# Editing an antibody against phosphoribosylglycinamide formyltransferase

The target is phosphoribosylglycinamide formyltransferase from Actinomycetes.

Target sequence: MAIDPTSKHPILERVRALAFAYPDVTEKVSHGRPTFRTTSVFVYFGGGVKGGDQFDLSIIVKCESAEEQRACELEPRYFHPAYLGPAGWVGFDLSSDRKDKADSDVWAEAAELIDCSYRVTAPKRAIARLDAGEGPDLGVQQWN

Starting antibody Fv, with its heavy chain (HC) and light chain (LC) each numbered sequentially: VH: QVQLQESGPGLVKPSETLSLTCTVSGFFSRLNRFHWVRQAPGKGLEWLGVITLRGRTKYNTPFTSRLTISVDTSKNQFSLKLSSVTAADTAVYYCARSFPFSLSHWGQGTLVTVSS VL: EIVLTQSPDFQSVTPKEKVTITCRASQSRDTSLHWYQQKPDQSPKLLIKHASTLESGIPSRFSGSGSGTDFTLTINSLEAEDAATYYCQQRTYLGMTFGQGTKLEIK

Backbone model:
């Protein structure tokens, strides 16, 4: 079921919090789904496989390489998103119904994926501000 | 090409801290994860723990009280400290890289002997 | 904790024969199971990732199969250089465990 872009769904709210911690981020609806961007998109919220499963509570992020994309797509929460997959983007399902038992681990992985996508897509000036400390504190943590 | 090399003392006294460094060269991606794996003589592989480039760690349960893994991205290094060692900690210690999920690159390993 | 049990522990094998090694997981795994080869006095080497995907540069005589709890590594037409210890390994997010290993020796 597609998520209304104006929704306050807890998973979407948490993605918003992660994305807006980065420099110069705005949110816009594109093709009926929230997107987060600087000069270009670095996170799409929601997507699915062409002719297959839909993952309305997911993020779609840009990979550094095709090798990275393919390796990610072999893992259970990852998928090859329709239309964006051929352009080097990968989906990552945030749904709690997967029962991974460590939701903090899922969100830690999502945060790393968002950071990578931002650094691949954002202007050099924005990345320099991120490196200077304007961004999320991903900190050292031991998770369980 | 990613390359990993372990360094550190080959002999450690019982009750002291084993300390090793892995130097990583080649291409970095933010999804790299860096692992320590050991192998006692004649035994199998034992995963010790992992660190991400942001410093997030996970340790194998038996080691949580004795093991610290840290990273210094400015030096392209990550390290292992294992406190209160005994003869049971004698092993070849490997550093390895996953990208992102399987251990695709391994160091050559370094033998650490715990002996009086 | 996920326990991986390999079978057999040891096998003496003849060149050109087909060899099968099994790995059984104590809980169901999707396809997040990987196989490594370790020759004497060498570091482990990744052979097969995600149950069945052959790593680049690995000879096609190696193959993997399985899902759930039962996984198999197959060496089709064994060569002398395949004498080694073979390990399966699983992960969830960052955590990992290895099987106990299967040693292959040439007759």
């Amino acid at each position: 079921m597609a998520i209304d872009p104006t929704s306050k769904h807890p998973i979407l709210e948490r993605v918003r919090a992660l994305a807006f911690a980065y420099p110069d981020v705005t949110e816009k609806v594109s093709h009926g789904r929230p997107t987060f961007r600087t000069t270009s998109v670095f996170v799409y919220f929601g997507g699915g496989v062409k002719g297959g499963d839909q993952f309305d509570l997911s993020i779609i992020v840009k990979c550094e390489s095709a090798e990275e994309q393919r390796a990610c797509e072999l893992e259970p929460r990852y998928f090859h998103p329709a239309y964006l997959g051929p352009a080097g983007w990968v989906g990552f399902d945030l749904s709690s119904d997967r029962k991974d038992k460590a939701d903090s681990d899922v969100w830690a992985e999502a945060a790393e994926l968002i950071d990578c996508s931002y650094r691949v897509t954002a202007p050099k000036r924005a990345i320099a501000r991120l490196d200077a400390g304007e961004g999320p504190d991903l900190g050292v943590q031991q998770w369980n | 090409q990613v390359q990993l090399q372990e360094s550190g003392p080959g002999l450690v006294k019982p009750s002291e801290t084993l300390s090793l460094t892995c130097t990583v060269s080649g291409f970095f991606s933010r999804l790299n994860r860096f692992h320590w794996v050991r192998q006692a003589p004649g035994k199998g592989l034992e995963w010790l723990g992992v660190i991400t480039l942001r410093g997030r760690t996970k340790y194998n349960t038996p080691f949580t009280s004795r093991l610290t893994i840290s990273v210094d991205t400015s030096k392209n290094q990550f390290s292992l400290k294992l406190s209160s060692v005994t003869a049971a900690d004698t092993a070849v210690y490997y550093c390895a890289r996953s990208f992102p999920f399987s251990l695709s690159h391994w160091g050559q390993g370094t033998l650490v002997t715990v002996s009086s | 904790e996920i326990v991986l049990t390999q079978s057999p522990d040891f096998q003496s094998v003849t060149p050109k024969e087909k060899v099968t090694i099994t790995c059984r997981a104590s809980q169901s795994r999707d396809t997040s199971l990987h196989w490594y080869q370790q020759k004497p006095d060498q570091s482990p080497k990744l052979l097969i990732k995600h149950a069945s995907t052959l790593e680049s540069g690995i000879p096609s005589r190696f193959s993997g199969s399985g899902s759930g709890t039962d996984f198999t590594l197959t060496i089709n037409s064994l060569e002398a250089e395949d004498a080694a210890t073979y390990y399966c390994q699983q992960r969830t997010y960052l955590g990992m465990t290895f099987g106990q290993g299967t040693k292959l020796e040439i007759k």

Every structure and binding outcome here comes from computation rather than experiment.

1. Is editing HC Arg54 to Gly, in CDR-H2, likely to strengthen binding? No, it is predicted to weaken it. Although the arginine sits near the target's like-charged Arg119, it forms a salt bridge with Asp115 and rests against Leu138. Glycine has no side chain for either job, and the candidate cannot be placed reliably. The starting design remains the template, the best design so far, on which each edit is made.

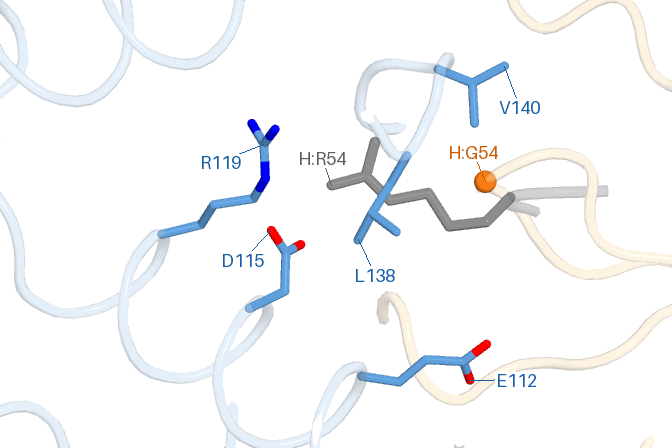
HC Arg54 to Gly, with the old side chain in gray, the new residue in orange and target residues, including Asp115, Arg119 and Leu138, in blue. Here and below, any dashes link polar atoms that lie close in one sampled model; the description keeps to bonds found in a majority of the models.

2. If the template acquires HC Leu31 to Thr, in CDR-H1, which way does binding move? Sharply downward, by prediction. Leucine lies against target Glu68 and Leu113, whereas threonine yields no dependable pose. A short, branched side chain may fail to reach these helical residues.

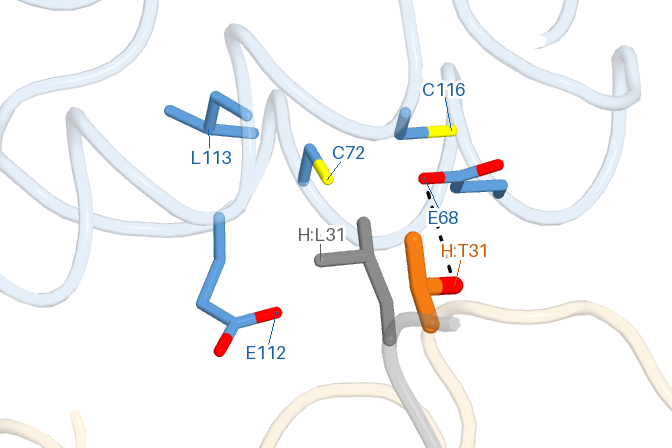
HC Leu31 to Thr, with target Glu68, Cys72 and Leu113.

3. How would binding shift with LC Leu94 to Phe, in CDR-L3? It is expected to strengthen. Leucine touches target Trp143, while phenylalanine finds no consistent partner, so its contacts do not explain the gain. This candidate becomes the template.

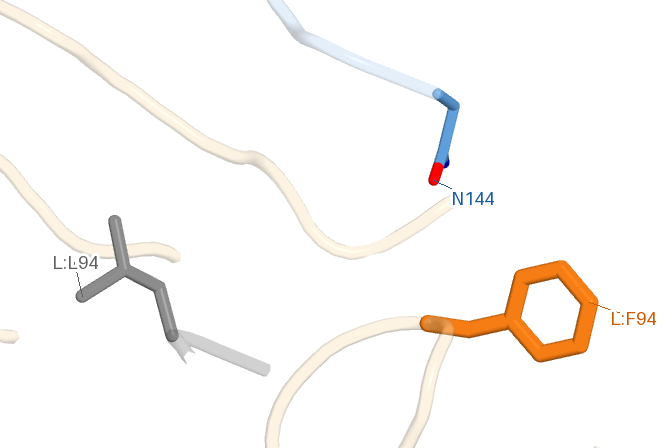
LC Leu94 to Phe near target Asn144, with the old binder laid onto the new pose.

4. Is LC His50 to Ile, in CDR-L2, likely to tighten binding? No, the modelled binding is much weaker. Histidine leans on target Leu74 and hydrogen-bonds to Glu75. Isoleucine touches both but cannot make that bond. Elsewhere, HC Arg33 and HC Lys58 lose their salt bridges to target Glu109 and Asp105, respectively, and HC Thr52 leaves Glu112, while LC Lys49 gains contact with Leu74. In this template, the hydrogen bond may help hold the wider interface in place.

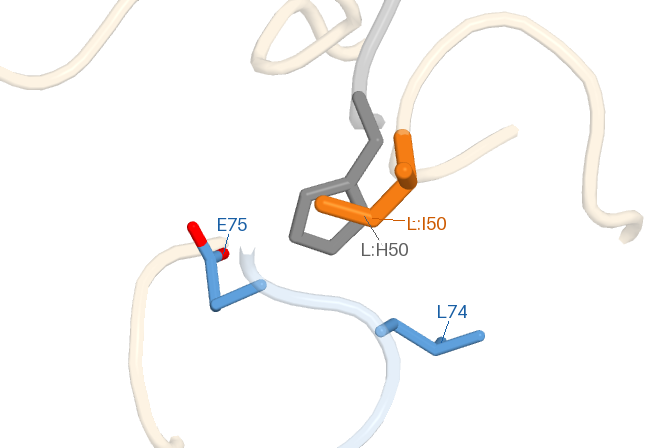
LC His50 to Ile, with target Leu74 and Glu75.

5. Suppose the template takes on HC Phe101 to Tyr, in CDR-H3: where does binding go? Downward, according to the prediction. Phenylalanine sits against target Glu75 and Glu109. Tyrosine keeps only Glu75, and HC Arg30 loses touch with target Cys116. The added hydroxyl lengthens the side chain, which may keep the ring from settling beside Glu109.

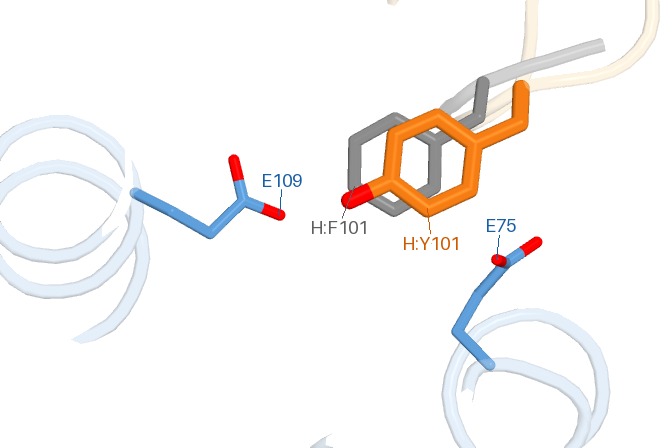
HC Phe101 to Tyr, with target Glu75 and Glu109.

6. What happens to binding with LC His50 to Phe? It is predicted to weaken greatly. Histidine's contacts with target Leu74 and Glu75 give way to a complex too uncertain to interpret. Phenylalanine keeps a flat ring but is larger and cannot hydrogen-bond to the glutamate, suggesting that a ring alone is not enough here.

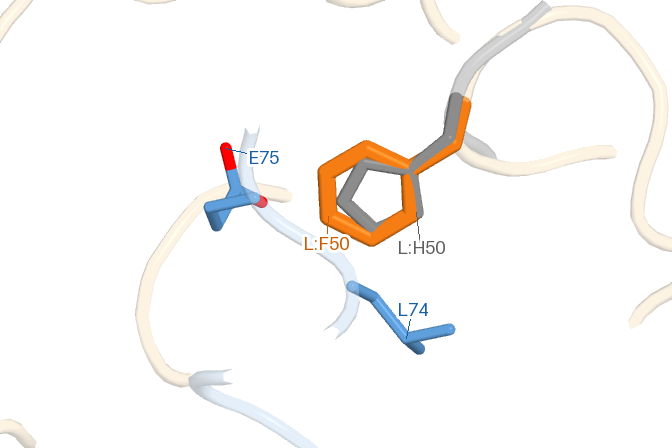
LC His50 to Phe near target Leu74 and Glu75, with the variant laid onto the earlier design's pose.

7. Is LC Arg91 to Met, in CDR-L3, likely to improve binding? No, weaker binding is expected. In this template the arginine only grazes target Glu109, and methionine makes no lasting contact. The binder shifts, and HC Ser29 gains a hydrogen bond to target Glu64. Little direct contact is lost, but these acidic surroundings may prefer a side chain that can donate hydrogen bonds.

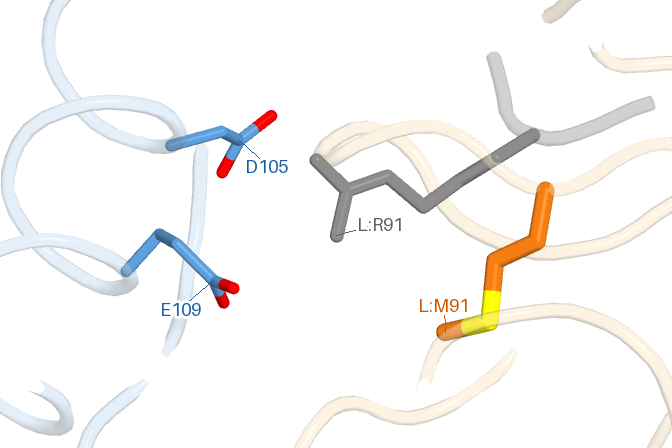
LC Arg91 to Met, with target Asp105 and Glu109.

8. If the template acquires LC Phe94 to Met, in which direction does binding move? The computed binding falls steeply. Phenylalanine has no regular partner, and methionine merely brushes target Asp105. Farther away, HC Arg54 loses a salt bridge to target Glu112 and HC Arg30 leaves Cys116, though HC Ser29 gains its bond to Glu64. The ring may act indirectly, by influencing how the antibody sits.

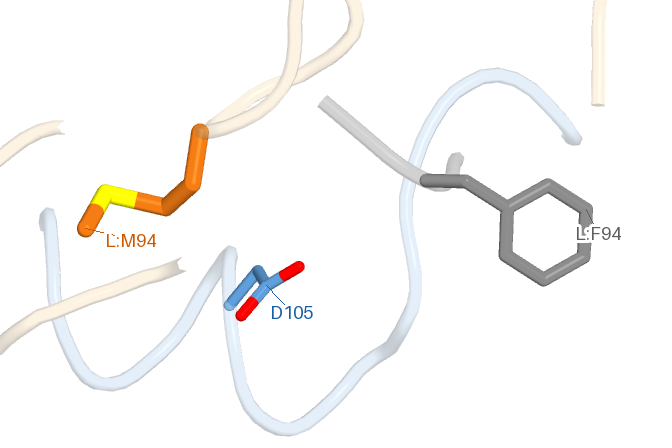
LC Phe94 to Met near target Asp105, with the old binder laid onto the new pose.

9. How would binding respond to LC Tyr93 to Lys, in CDR-L3? A large loss is predicted. Tyrosine makes only glancing contact with target Asp105. Lysine might seem a natural partner for that acid, yet the candidate has no well-defined pose. So faint a contact does not account for the loss, and the ring may instead help shape its loop.

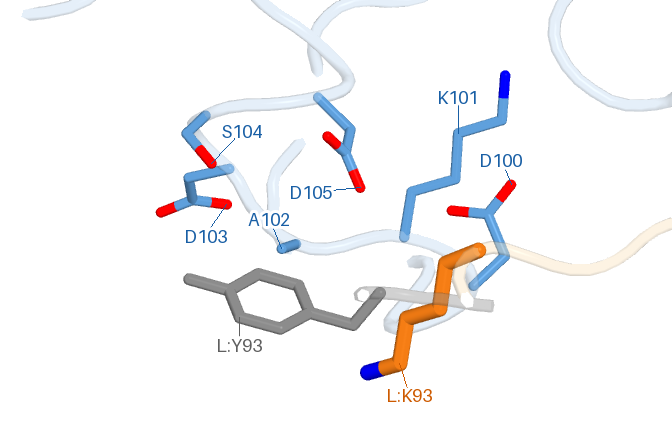
LC Tyr93 to Lys, with the target stretch from Asp100 to Asp105.

10. Is HC Arg54 to Lys likely to strengthen binding? No, it is expected to weaken it severely. The arginine now lies against target Glu112, Asp115 and Leu138 and forms salt bridges with both acids. Lysine keeps the charge, but its complex cannot be modelled with confidence. Together with the glycine result, this suggests a need for arginine's reach and broad guanidinium group, which can engage neighboring carboxylates at once.

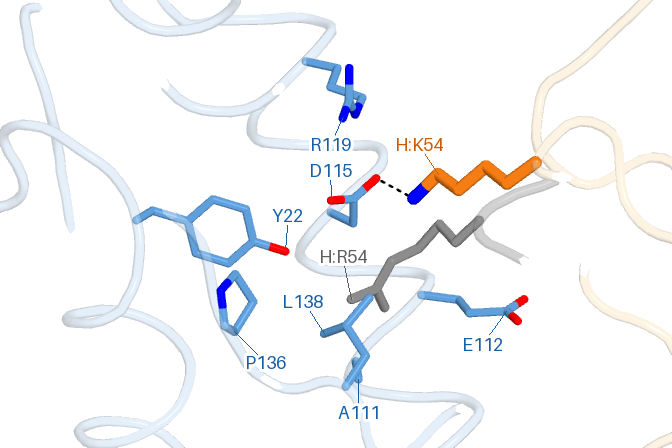
HC Arg54 to Lys, with target Glu112, Asp115, Arg119 and Leu138.

11. Were the template given HC Pro100 to Arg, in CDR-H3, which way would binding go? Far downward, by prediction. Proline just skims target Ala71, and with arginine the binder's placement becomes uncertain. Proline restricts the backbone, so the edit may loosen the loop, or it may add more bulk than the spot can hold.

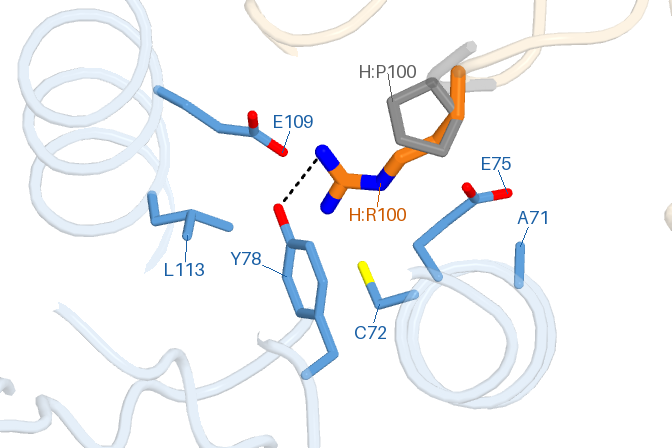
HC Pro100 to Arg, with target Ala71, Cys72, Glu75 and Glu109.

12. How would binding shift if the binder took on HC Leu31 to Arg? It is predicted to strengthen. Leucine touches target Glu68 and Leu113. Arginine lies along Glu68 and Glu112, forms salt bridges with both and with Glu109, and hydrogen-bonds to Tyr78. A long, positive side chain appears to suit this acidic cluster, which also fits threonine's poor showing. Elsewhere, HC Ser29 and HC Phe101 gain contacts with target Glu64 and Cys72, while HC Arg30 and HC Arg54 give up some of theirs. This candidate, which retains LC Phe94, becomes the template.

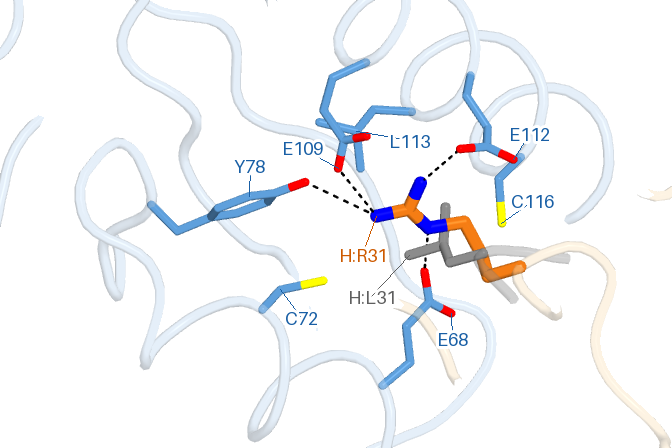
HC Leu31 to Arg, with target Glu68, Tyr78, Glu109, Glu112 and Leu113.

13. Is LC Arg91 to His likely to improve binding? Yes, the modelled binding is stronger. In the current template, arginine forms a salt bridge with target Glu75. Histidine instead hydrogen-bonds to that glutamate and fits against it. LC Tyr93 gains contact with target Glu75 and Asp105, and LC Lys49 with Leu74. In exchange, HC Phe101 leaves target Cys72, and CDR-L1 loses links to target Arg98 and Lys99. A compact polar ring may seat the light chain better while offering the hydrogen bond that methionine cannot donate. The edit joins the template.

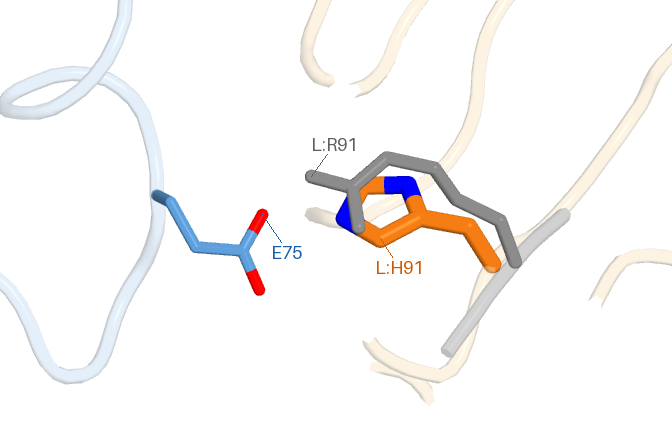
LC Arg91 to His, with target Glu75.

14. If this newer template acquires LC His50 to Ile, where does binding move? It is predicted to stay about level, so the edit is not kept. Isoleucine again touches target Leu74 and Glu75 without histidine's hydrogen bond. HC Arg31 and HC Arg33 lose their salt bridges to target Glu112, and HC Arg56 picks up Leu138. The contrast with candidate 4 shows that an edit's effect depends on its background. Perhaps the bond from LC His91 to target Glu75 now makes the one from LC His50 dispensable.

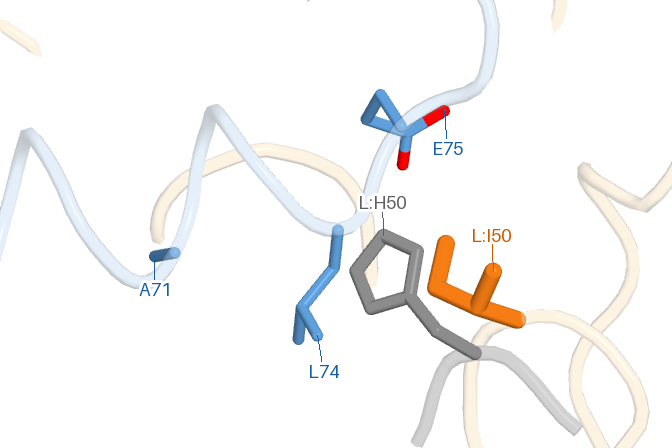
LC His50 to Ile, with target Ala71, Leu74 and Glu75.

15. How would binding change with LC His50 to Arg? It is expected to weaken. Histidine engages target Leu74 and Glu75, but arginine, despite its charge, keeps only Leu74. Target Glu112 also trades HC Arg31 and HC Arg33 for HC Thr52 and HC Arg56. Candidate 14 tolerates the same losses at Glu112, so the likelier cause is that arginine is too long to fit against Glu75.

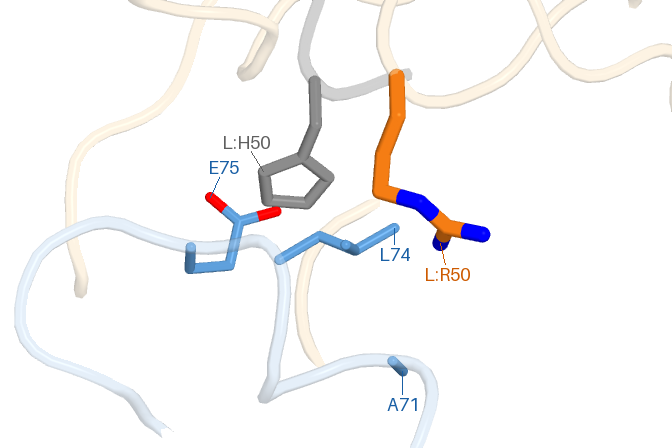
LC His50 to Arg, with target Ala71, Leu74 and Glu75.

16. Is LC Phe94 to Glu likely to tighten binding? No, the prediction is for a weaker hold. By now the phenylalanine rests on target Ala108 and Glu109. Glutamate instead lies against Asp105, bringing negative charges together. HC Arg56 also replaces HC Arg31 and HC Arg33 as the partner of target Glu112. Repulsion and the missing ring probably both contribute.

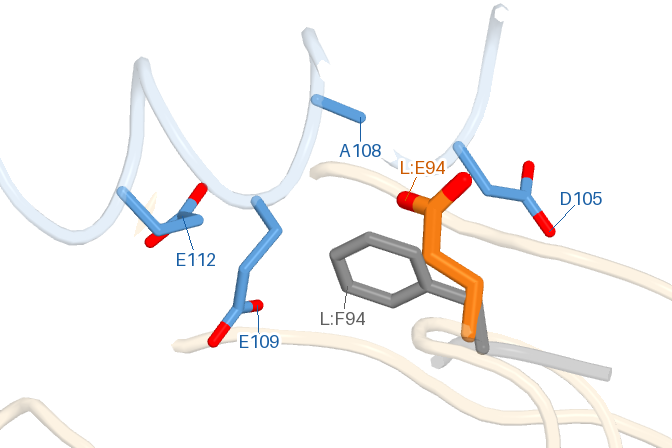
LC Phe94 to Glu, with target Asp105, Ala108, Glu109 and Glu112.

17. Suppose the template takes on HC Phe101 to His: which way does binding move? Hardly anywhere, by prediction, and the template stays as it is. Phenylalanine touches target Glu75, Tyr78 and Glu109. Histidine stays against Glu75 and Tyr78 and hydrogen-bonds to Glu109. Given the earlier tyrosine result, a modest ring that remains engaged with Glu109 seems sufficient.

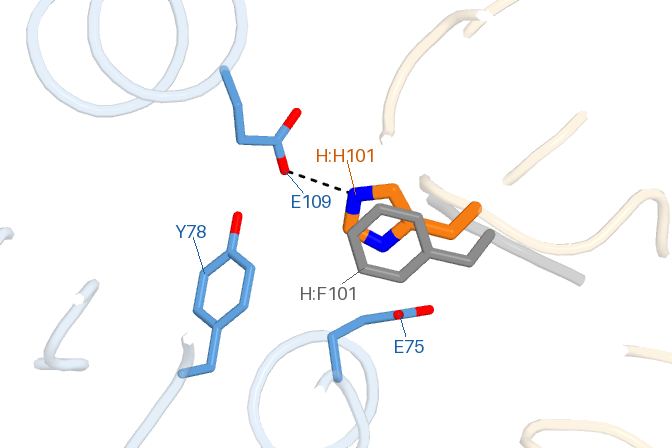
HC Phe101 to His, with target Glu75, Tyr78 and Glu109.

The best design overall is candidate 13, which carries LC Leu94 to Phe, HC Leu31 to Arg and LC Arg91 to His. It is predicted to bind far better than the starting antibody, and its interface is modelled with confidence.

Final sequence: VH: QVQLQESGPGLVKPSETLSLTCTVSGFFSRRNRFHWVRQAPGKGLEWLGVITLRGRTKYNTPFTSRLTISVDTSKNQFSLKLSSVTAADTAVYYCARSFPFSLSHWGQGTLVTVSS VL: EIVLTQSPDFQSVTPKEKVTITCRASQSRDTSLHWYQQKPDQSPKLLIKHASTLESGIPSRFSGSGSGTDFTLTINSLEAEDAATYYCQQHTYFGMTFGQGTKLEIK

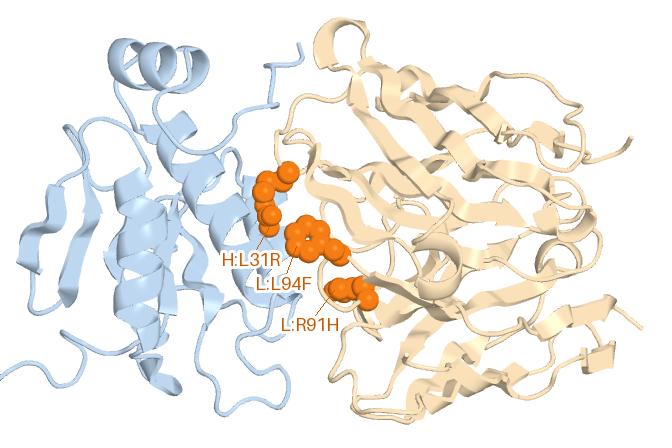
The whole final complex, with the target in pale blue, the binder in pale orange and the side chains that differ from the start as orange spheres.

Against this target, the predictions favor a heavy chain that meets the acidic helices with long, positive side chains. Arginine is preferred at HC position 31, where it reaches target Glu68, Glu109 and Glu112, and at HC position 54, where it pairs with Asp115 and even lysine is a poor substitute. HC Arg33 and HC Lys58 add salt bridges, although no candidate tests them.

Around target Leu74 and Glu75, the predictions favor compact side chains and hydrogen bonding over positive charge. Histidine suits LC position 91. At LC position 50, histidine serves throughout, with isoleucine matching it only in the later template. HC position 101 accepts phenylalanine or histidine. Aromatic rings are also favored at LC Tyr93 and LC Phe94, which in the final complex cover the target helix around Asp105, Ala108 and Glu109.

The predictions argue against shortening HC position 31 or 54, placing tyrosine at HC position 101, phenylalanine at LC position 50 or methionine at LC position 91 or 94, and bringing an acid close to target Asp105. They also discourage adding positive charge simply because the surface is acidic: arginine at HC position 100 or LC position 50 and lysine at LC position 93 all lower predicted binding. Charge appears to help where the side chain both fits and reaches a partner.